The target is an SCP domain-containing protein from Rhodobacterales.

Target sequence: MAAVGQDVADRGQAALAWINAFRAKEGRAPLDVSRDLTRAAAAHATDMARKGYFSHSGSDGSSIADRARRAGYRFCFIAENIAKGQRGLEGVLTGWAGSPGHRKNMLAPEAESVALVEAPGRIWVMMLGRDGC

Starting minibinder sequence: MKMSEHDKKQLLFMIKAIPSEEHRKKFLEVFEENKDKTMEEMFEAFDALFEELGYSEEEMNQIYLALGELPQ

The predicted pose of the binder on its target:
């Protein structure tokens, strides 16, 4: 497996129990971590950290969808949450869960896959998706 | 990995979300002391000030959420 940027941490597996407990409370099916979405999330988190911006639009003009496709994720559903500053995994998850647009993405009934990464500068990227469509 | 100008704008926007005028002044002082450093160093300094002022982890993270709310 090629390393996801040297200064980016893969947090997806550590977050999975929290995310799936949150989804179960709302009657949603559990998610699994996706390697492809992890690559997409890590690339975007690295780009934001190194180039000093914060946006769903990549520095090359790429959309969320463009980055997922670039990572080999052939999706019928894709969503992204980004955050900056939160200290620790539970902090970012609870913050997103309390934010309506972010919460909607976390509870998307279409989603089957998740990725979550942390880059330097406390930059967090979560992607949710469904492939095989 | 020094802070970008966008990073600095996000931090100043976040400081305005802090409810106490007295606390906002202290955060501005910390911002000025650390604005030429990395974002990680700034967050460490802000964390220390939040803790000194008695903010819970939940309160700190809610205030940090404002960093993402600056218009592009």
């Amino acid at each position: 497996m090629a390393a996801v940027g040297q200064d980016v941490a893969d947090r997806g597996q550590a977050a999975l129990a929290w995310i799936n407990a949150f989804r179960a409370k709302e009657g949603r099916a559990p998610l699994d971590v996706s390697r492809d979405l992890t690559r997409a999330a890590a690339a975007h988190a690295t780009d934001m950290a190194r180039k000093g911006y914060f946006s769903h639009s990549g520095s090359d003009g790429s959309s969320i969808a463009d980055r997922a496709r670039r990572a080999g994720y052939r999706f019928c559903f894709i969503a992204e949450n980004i955050a900056k500053g939160q200290r620790g995994l539970e902090g970012v998850l609870t913050g997103w869960a309390g934010s309506p647009g972010h919460r909607k993405n976390m509870l998307a009934p279409e989603a089957e896959s998740v990725a979550l990464v942390e880059a330097p500068g406390r930059i967090w990227v979560m992607m949710l998706g469904r492939d095989g469509c | 990995m020094k802070m970008s100008e966008h990073d600095k704008k996000q931090l100043l926007f976040m400081i305005k979300a802090i409810p106490s005028e007295e606390h906002r002044k202290k955060f501005l002082e910390v911002f000025e002391e650390n604005k030429d450093k990395t974002m990680e160093e700034m967050f460490e300094a802000f964390d220390a000030l939040f803790e000194e002022l008695g903010y819970s982890e939940e309160e700190m993270n809610q205030i940090y959420l404002a960093l993402g709310e600056l218009p592009q």

All structures and binding effects described here are predictions drawn from computer-modelled interfaces, not measurements.

## Variant 1: L67D

Leu67, in helix 4 of the binder, rests against target Lys84. With L67D, predicted affinity is lower than for the starting design, which remains the reference. Asp67 only grazes target Phe54 and His102 and forms no salt bridge with the lysine, so the substitution probably gives up nonpolar packing for little return.

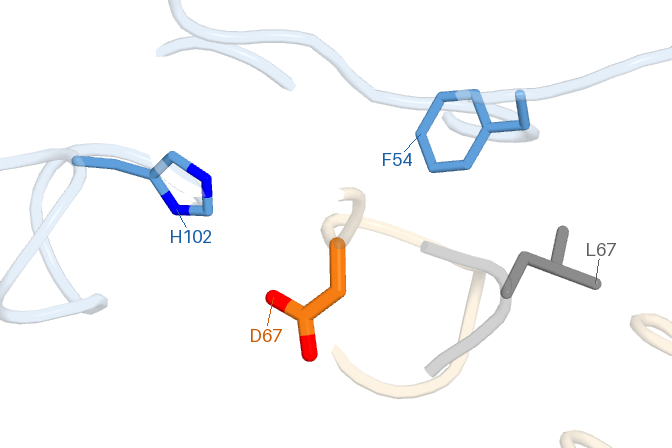
L67D near target Phe54 and His102, with the old binder laid onto the new pose, the old side chain gray, the new one orange and target residues blue. Throughout, dashed lines are the polar contacts of just the one model drawn; some don't hold up in repeat predictions, and the text doesn't count them.

## Variant 2: D47P and E51I

Both positions lie in binder helix 3, where Asp47 forms salt bridges with target Arg87 and Arg122, and Glu51 also pairs with Arg87. By the model, this variant is far less likely to bind. No reliable pose emerges. Removing two acids beside the arginines and putting proline in a helix are both plausible causes, and they cannot be separated here.

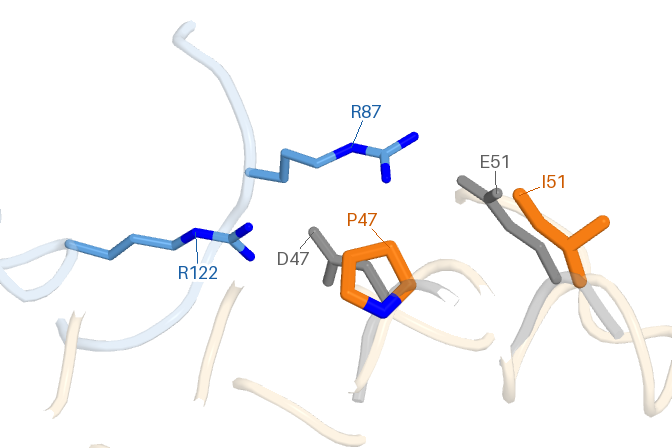
D47P and E51I beside target Arg87 and Arg122, with the variant laid onto the earlier design's pose.

## Variant 3: H6V and M39F

His6 in binder helix 1 lies against target Tyr53, and Met39 in helix 3 against target Lys84. Together the substitutions are predicted to be strongly deleterious, and the binder's placement becomes uncertain. Valine may be too short to reach the tyrosine, or a rigid ring may fit poorly where methionine could bend.

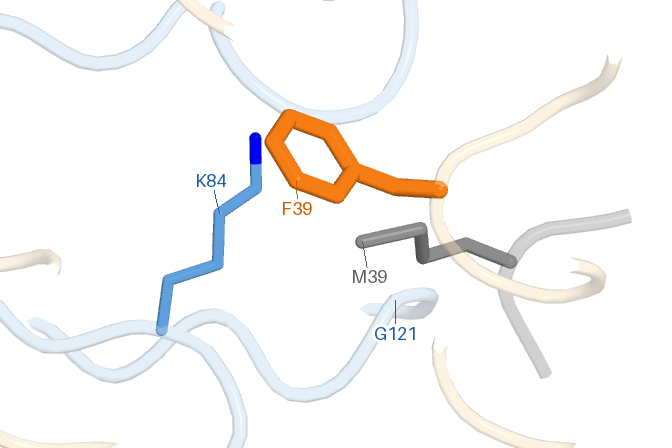
M39F with target Lys84 and Gly121.

## Variant 4: E40D

Glu40, in binder helix 3, makes only glancing contact with target Gly121. E40D raises predicted affinity and becomes part of the reference. Asp40 hydrogen-bonds to the Gly121 backbone, although binder Asn61 loses its packing against target Gly91. The shorter side chain seems to hold the same carboxylate at a better distance from this target loop.

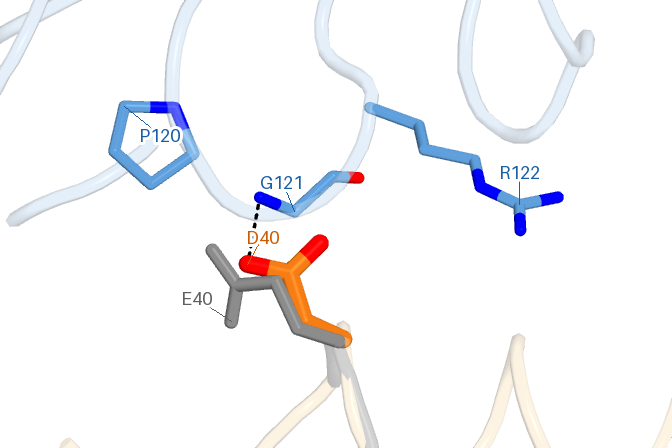
E40D with target Pro120, Gly121 and Arg122.

## Variant 5: D7E

Asp7, in binder helix 1, forms a salt bridge with target Lys84. Lengthening it to glutamate is predicted to be neutral, so the reference keeps Asp7. Glu7 preserves the bridge and adds contact with target Gly52, suggesting that charge matters more than length here.

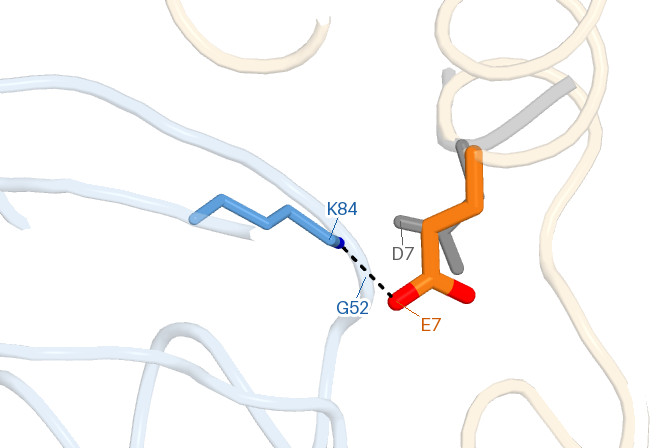
D7E with target Gly52 and Lys84.

## Variant 6: F43V

Phe43, in binder helix 3, sits against target Gly85, Gly121 and Arg122. Predicted affinity is much lower with F43V. Val43 merely brushes target Lys84 and Arg122, and the binder shifts. Its Ser4 leaves target Gly52 and its Asp7 loses the bridge to Lys84, which pairs with binder Asp40 instead. Glycines leave backbone exposed, and a broad ring probably covers that surface in a way valine cannot.

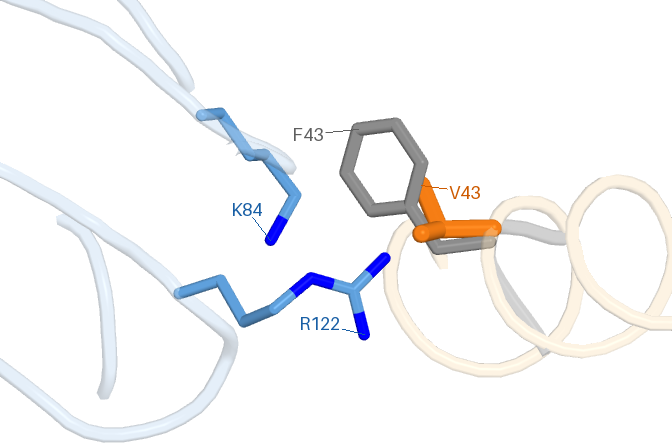
F43V near target Lys84 and Arg122, with the old binder laid onto the new pose.

## Variant 7: F43V and E44L

The same replacement of binder Phe43 now comes with one at neighbouring Glu44, which lightly touches target Arg122. The pair is predicted to be deleterious. Val43 contacts target Lys84, while Leu44 finds no lasting partner. The pose again moves, breaking the links from binder Ser4 and Asp7 to target Gly52 and Lys84. An adjacent leucine apparently cannot replace the missing ring.

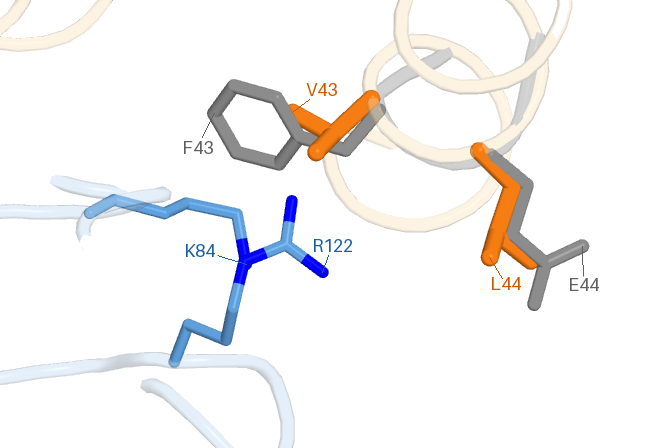
F43V and E44L near target Lys84 and Arg122, with the old binder laid onto the new pose.

## Variant 8: M39R and N61Y

In the reference, binder Met39 touches target Lys84 and Gly121. Binder Asn61, in helix 4, contacts target Gln86 and hydrogen-bonds to the backbone of Arg87. With both replaced, the model finds binding far less likely and gives no dependable pose. Arginine could be repelled by Lys84, and tyrosine could be too large to keep the backbone bond, but neither effect is isolated.

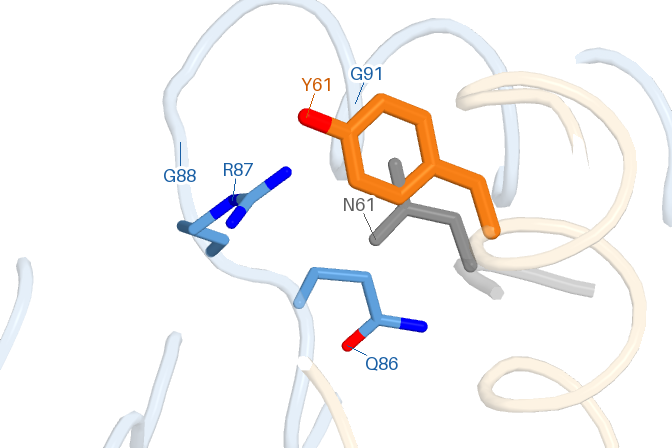
N61Y with target Gln86, Arg87, Gly88 and Gly91.

## Variant 9: E29K

Glu29 sits in binder helix 2 and has no persistent contact with the target. Reversing its charge leaves predicted affinity about the same, and the substitution is not kept. Lys29 also lacks a target partner, which likely explains the tolerance.

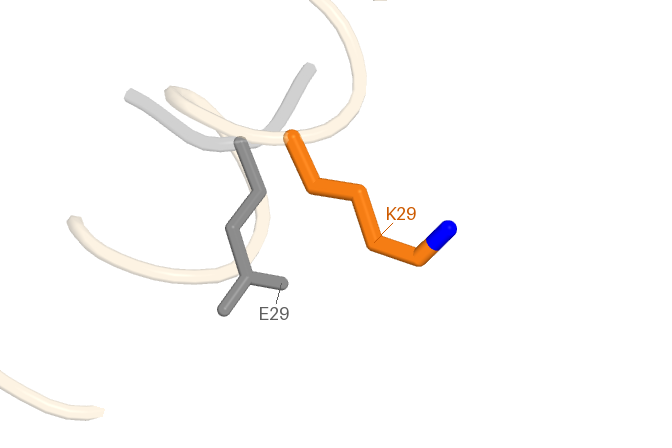
E29K, with no target residue close enough to be drawn.

## Variant 10: D7L

This substitution puts a nonpolar side chain in place of binder Asp7, the salt-bridge partner of target Lys84. Predicted affinity falls. Leu7 only skims target Phe54, and in the shifted pose binder Ser4 and Gln10 lose their hydrogen bonds to target Gly52 and Lys84. Since glutamate is tolerated here, a negative charge probably helps hold helix 1 in place.

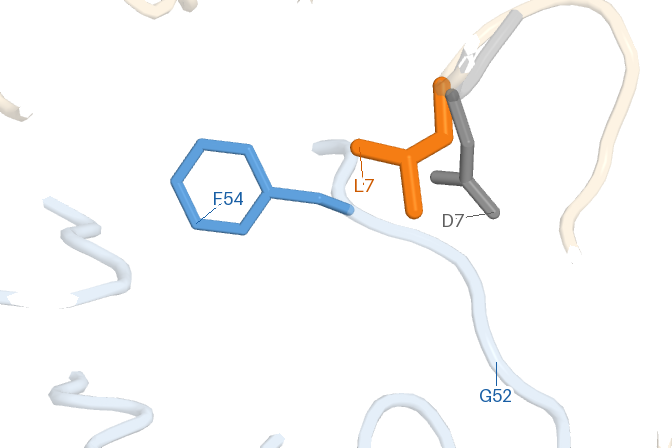
D7L near target Gly52 and Phe54, with the old binder laid onto the new pose.

## Variant 11: H6Y and D47E

Binder His6 contacts target Tyr53, while binder Asp47 bridges target Arg87 and Arg122. This combination is predicted to be strongly deleterious. Tyr6 lies against target Ser55, and Glu47 keeps both salt bridges, but the binder moves and its Ser4 and Asp7 lose their usual partners. A longer acid may reach the arginines only by displacing the binder, though this variant alone cannot assign the cause.

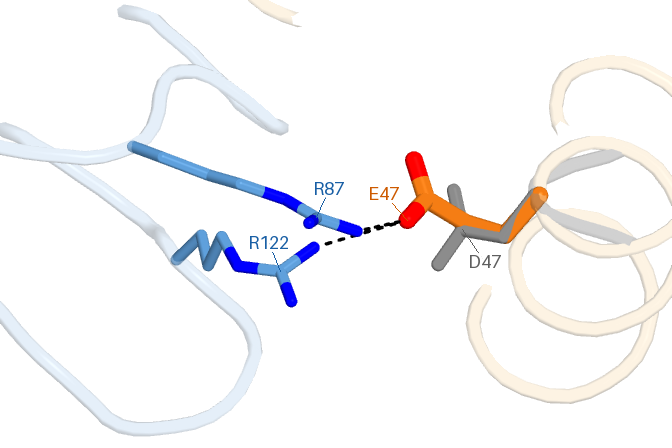
D47E near target Arg87 and Arg122, with the old binder laid onto the new pose.

## Variant 12: H6Y

Here binder His6, next to target Tyr53, is the only residue replaced. The model rates the variant about as likely to bind as the reference, which stays unchanged. Tyr6 keeps the Tyr53 contact and also reaches target Gly52 and Phe54. Either ring seems adequate, so the loss in variant 11 probably comes from D47E or from the combination.

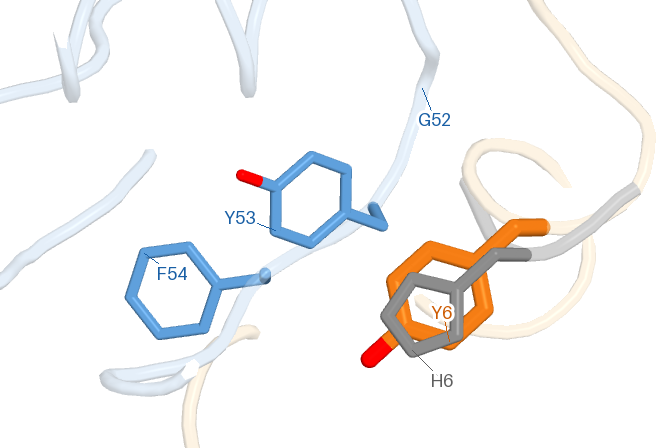
H6Y with target Gly52, Tyr53 and Phe54.

## Variant 13: D40L

Binder Asp40 hydrogen-bonds to the backbone of target Gly121. Leucine in its place lowers predicted affinity sharply. Its side chain cannot make that bond and scarcely reaches target Arg122. Taken with E40D, this suggests that the site needs a short hydrogen-bond acceptor.

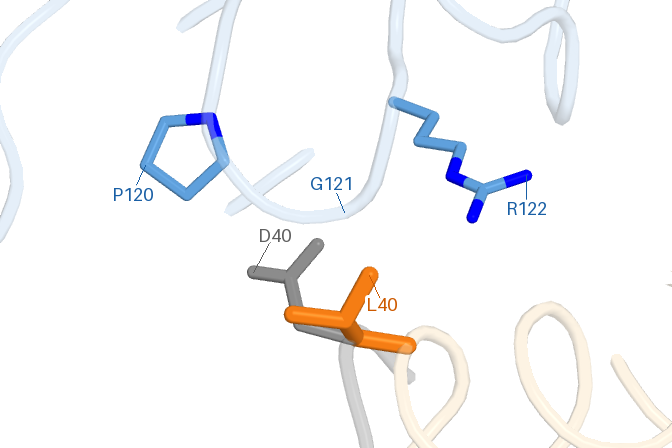
D40L with target Pro120, Gly121 and Arg122.

## Variant 14: Q10A and N61D

Gln10, in binder helix 1, touches target Phe54 and Lys84 and hydrogen-bonds to the latter. Binder Asn61 meets target Gln86 and the backbone of Arg87. The variant is much less likely to bind, by the model, and cannot be placed with confidence. Alanine removes the glutamine's reach and polarity, while aspartate lacks asparagine's hydrogen-bond donor. Either could be responsible.

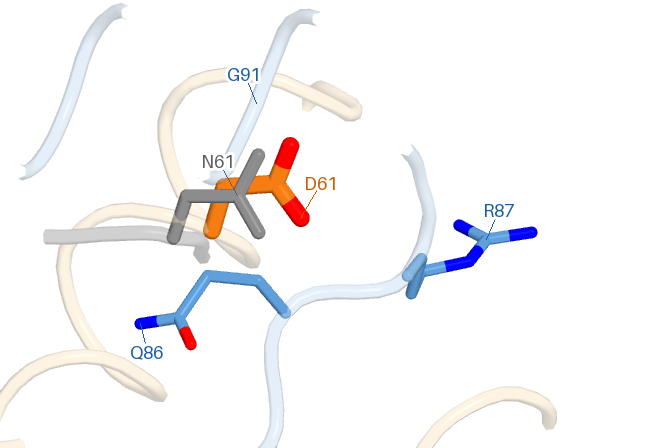
N61D with target Gln86, Arg87 and Gly91.

## Variant 15: D7E and E51F

Binder Asp7 and Glu51 form salt bridges with target Lys84 and Arg87, respectively. Predicted affinity is higher with the two substitutions, and both enter the reference. Glu7 keeps its bridge and touches target Gly52, while Phe51 lies against Arg87.

Because D7E alone is predicted to be neutral, E51F is the likelier source of the gain, though it is not tested alone. Aromatic rings pack well against arginine, and binder Asp47 and Glu57 are still there to balance the charge.

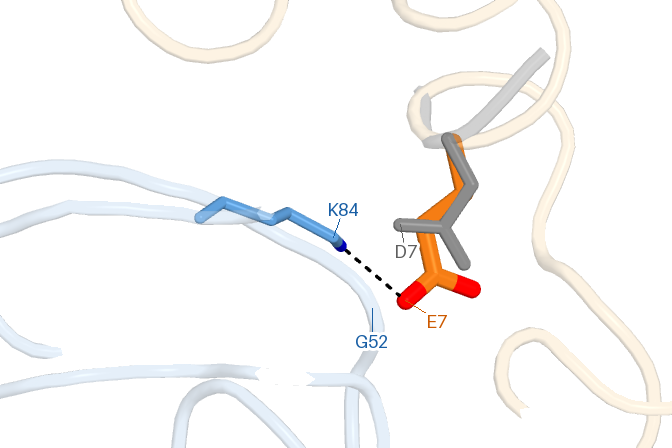
D7E with target Gly52 and Lys84.

## Variant 16: F43M

Methionine replaces the ring of binder Phe43, which covers target Gly85, Gly121 and Arg122. The substitution is predicted to be highly deleterious. Met43 settles against target Lys84 instead. Hydrophobicity alone seems insufficient, and the flat shape of phenylalanine probably matters.

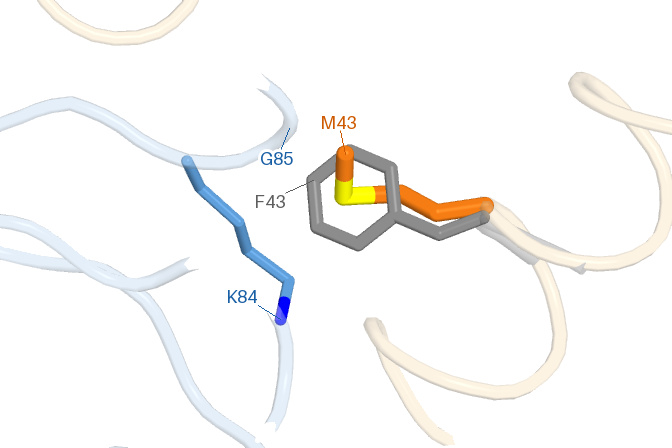
F43M near target Lys84 and Gly85, with the old binder laid onto the new pose.

## Variant 17: F43V

F43V recurs in a binder that now carries Glu7 and Phe51, with Phe43 still against target Gly85, Gly121 and Arg122. Once more, predicted affinity is far lower. Val43 contacts target Lys84, and the pose shifts so that binder Ser4 and His6 leave target Gly52 and Tyr53. New contacts from binder Met1 to target Lys51 and Tyr53 apparently do not make up for the lost ring.

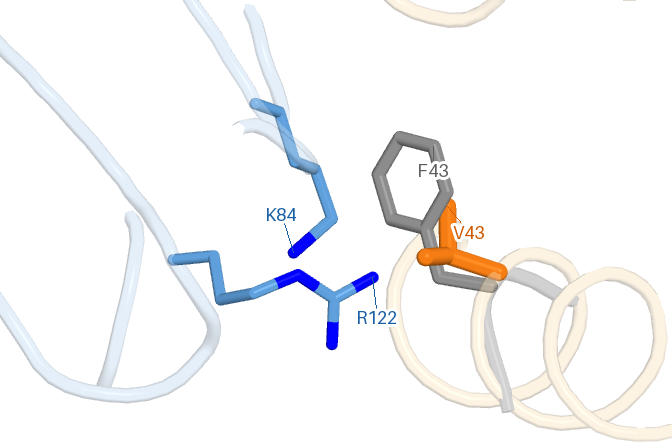
F43V near target Lys84 and Arg122, with the old binder laid onto the new pose.

## Variant 18: P71H

Pro71, in the binder's C-terminal loop, has no stable contact with the target. P71H is predicted to be beneficial and is kept. His71 rests against target Phe54, and the backbone of binder Gln72 gains a hydrogen bond to the backbone of that same residue. Replacing proline may free the tail to lie along this target loop while supplying a ring to pack against it.

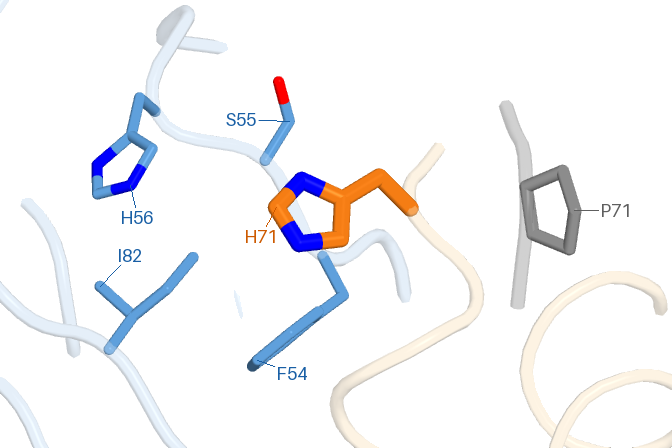
P71H near target Phe54, Ser55, His56 and Ile82, with the old binder laid onto the new pose.

## The resulting design

The best design is variant 18, which carries D7E, E40D, E51F and P71H. Its predicted affinity is far higher than that of the starting design, and its interface is modelled with confidence.

Final sequence: MKMSEHEKKQLLFMIKAIPSEEHRKKFLEVFEENKDKTMDEMFEAFDALFFELGYSEEEMNQIYLALGELHQ

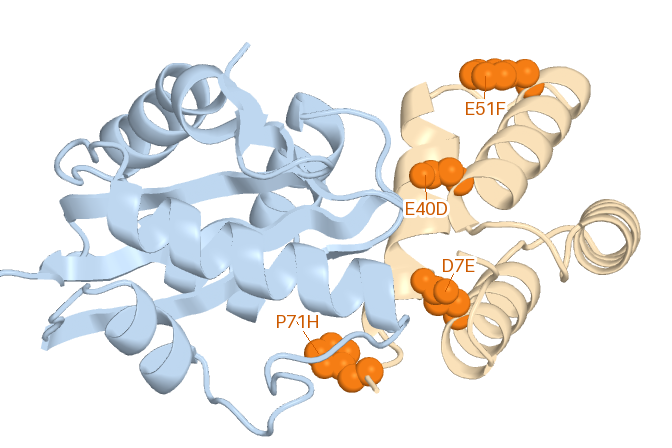
The whole final complex, with the target pale blue, the binder pale orange and the side chains that differ from the start as orange spheres.

## What this target wants from a binder

The predictions favor an interface centered on binder helix 3. Phe43 covers target Gly85, Gly121 and Arg122, and neither valine nor methionine can stand in for it. Binder position 40 favors aspartate, which bonds to the Gly121 backbone, over glutamate or leucine.

Around target Arg87, the favored arrangement mixes charge with packing: acids at binder positions 47 and 57, and probably an aromatic ring at 51. Binder Asn61 and Tyr64 add contacts from helix 4. Asp47, Asn61 and Met39 are sensible binder residues to keep, although the evidence for each comes only from double substitutions.

At target Lys84, the predictions favor an acid of either length at binder position 7, with nonpolar packing from binder Leu67 and Met39. The target loop from Gly52 to Phe54 engages both ends of the binder, through a hydrogen bond from Ser4, a ring at position 6, His71 and the backbone of Gln72.

The predictions argue against removing the ring at binder position 43, placing leucine at 7 or 40, or placing aspartate at 67. They also counsel caution with any substitution that shifts the binder and pulls its Ser4 away from target Gly52: every such variant has lower predicted affinity, whatever contacts it gains.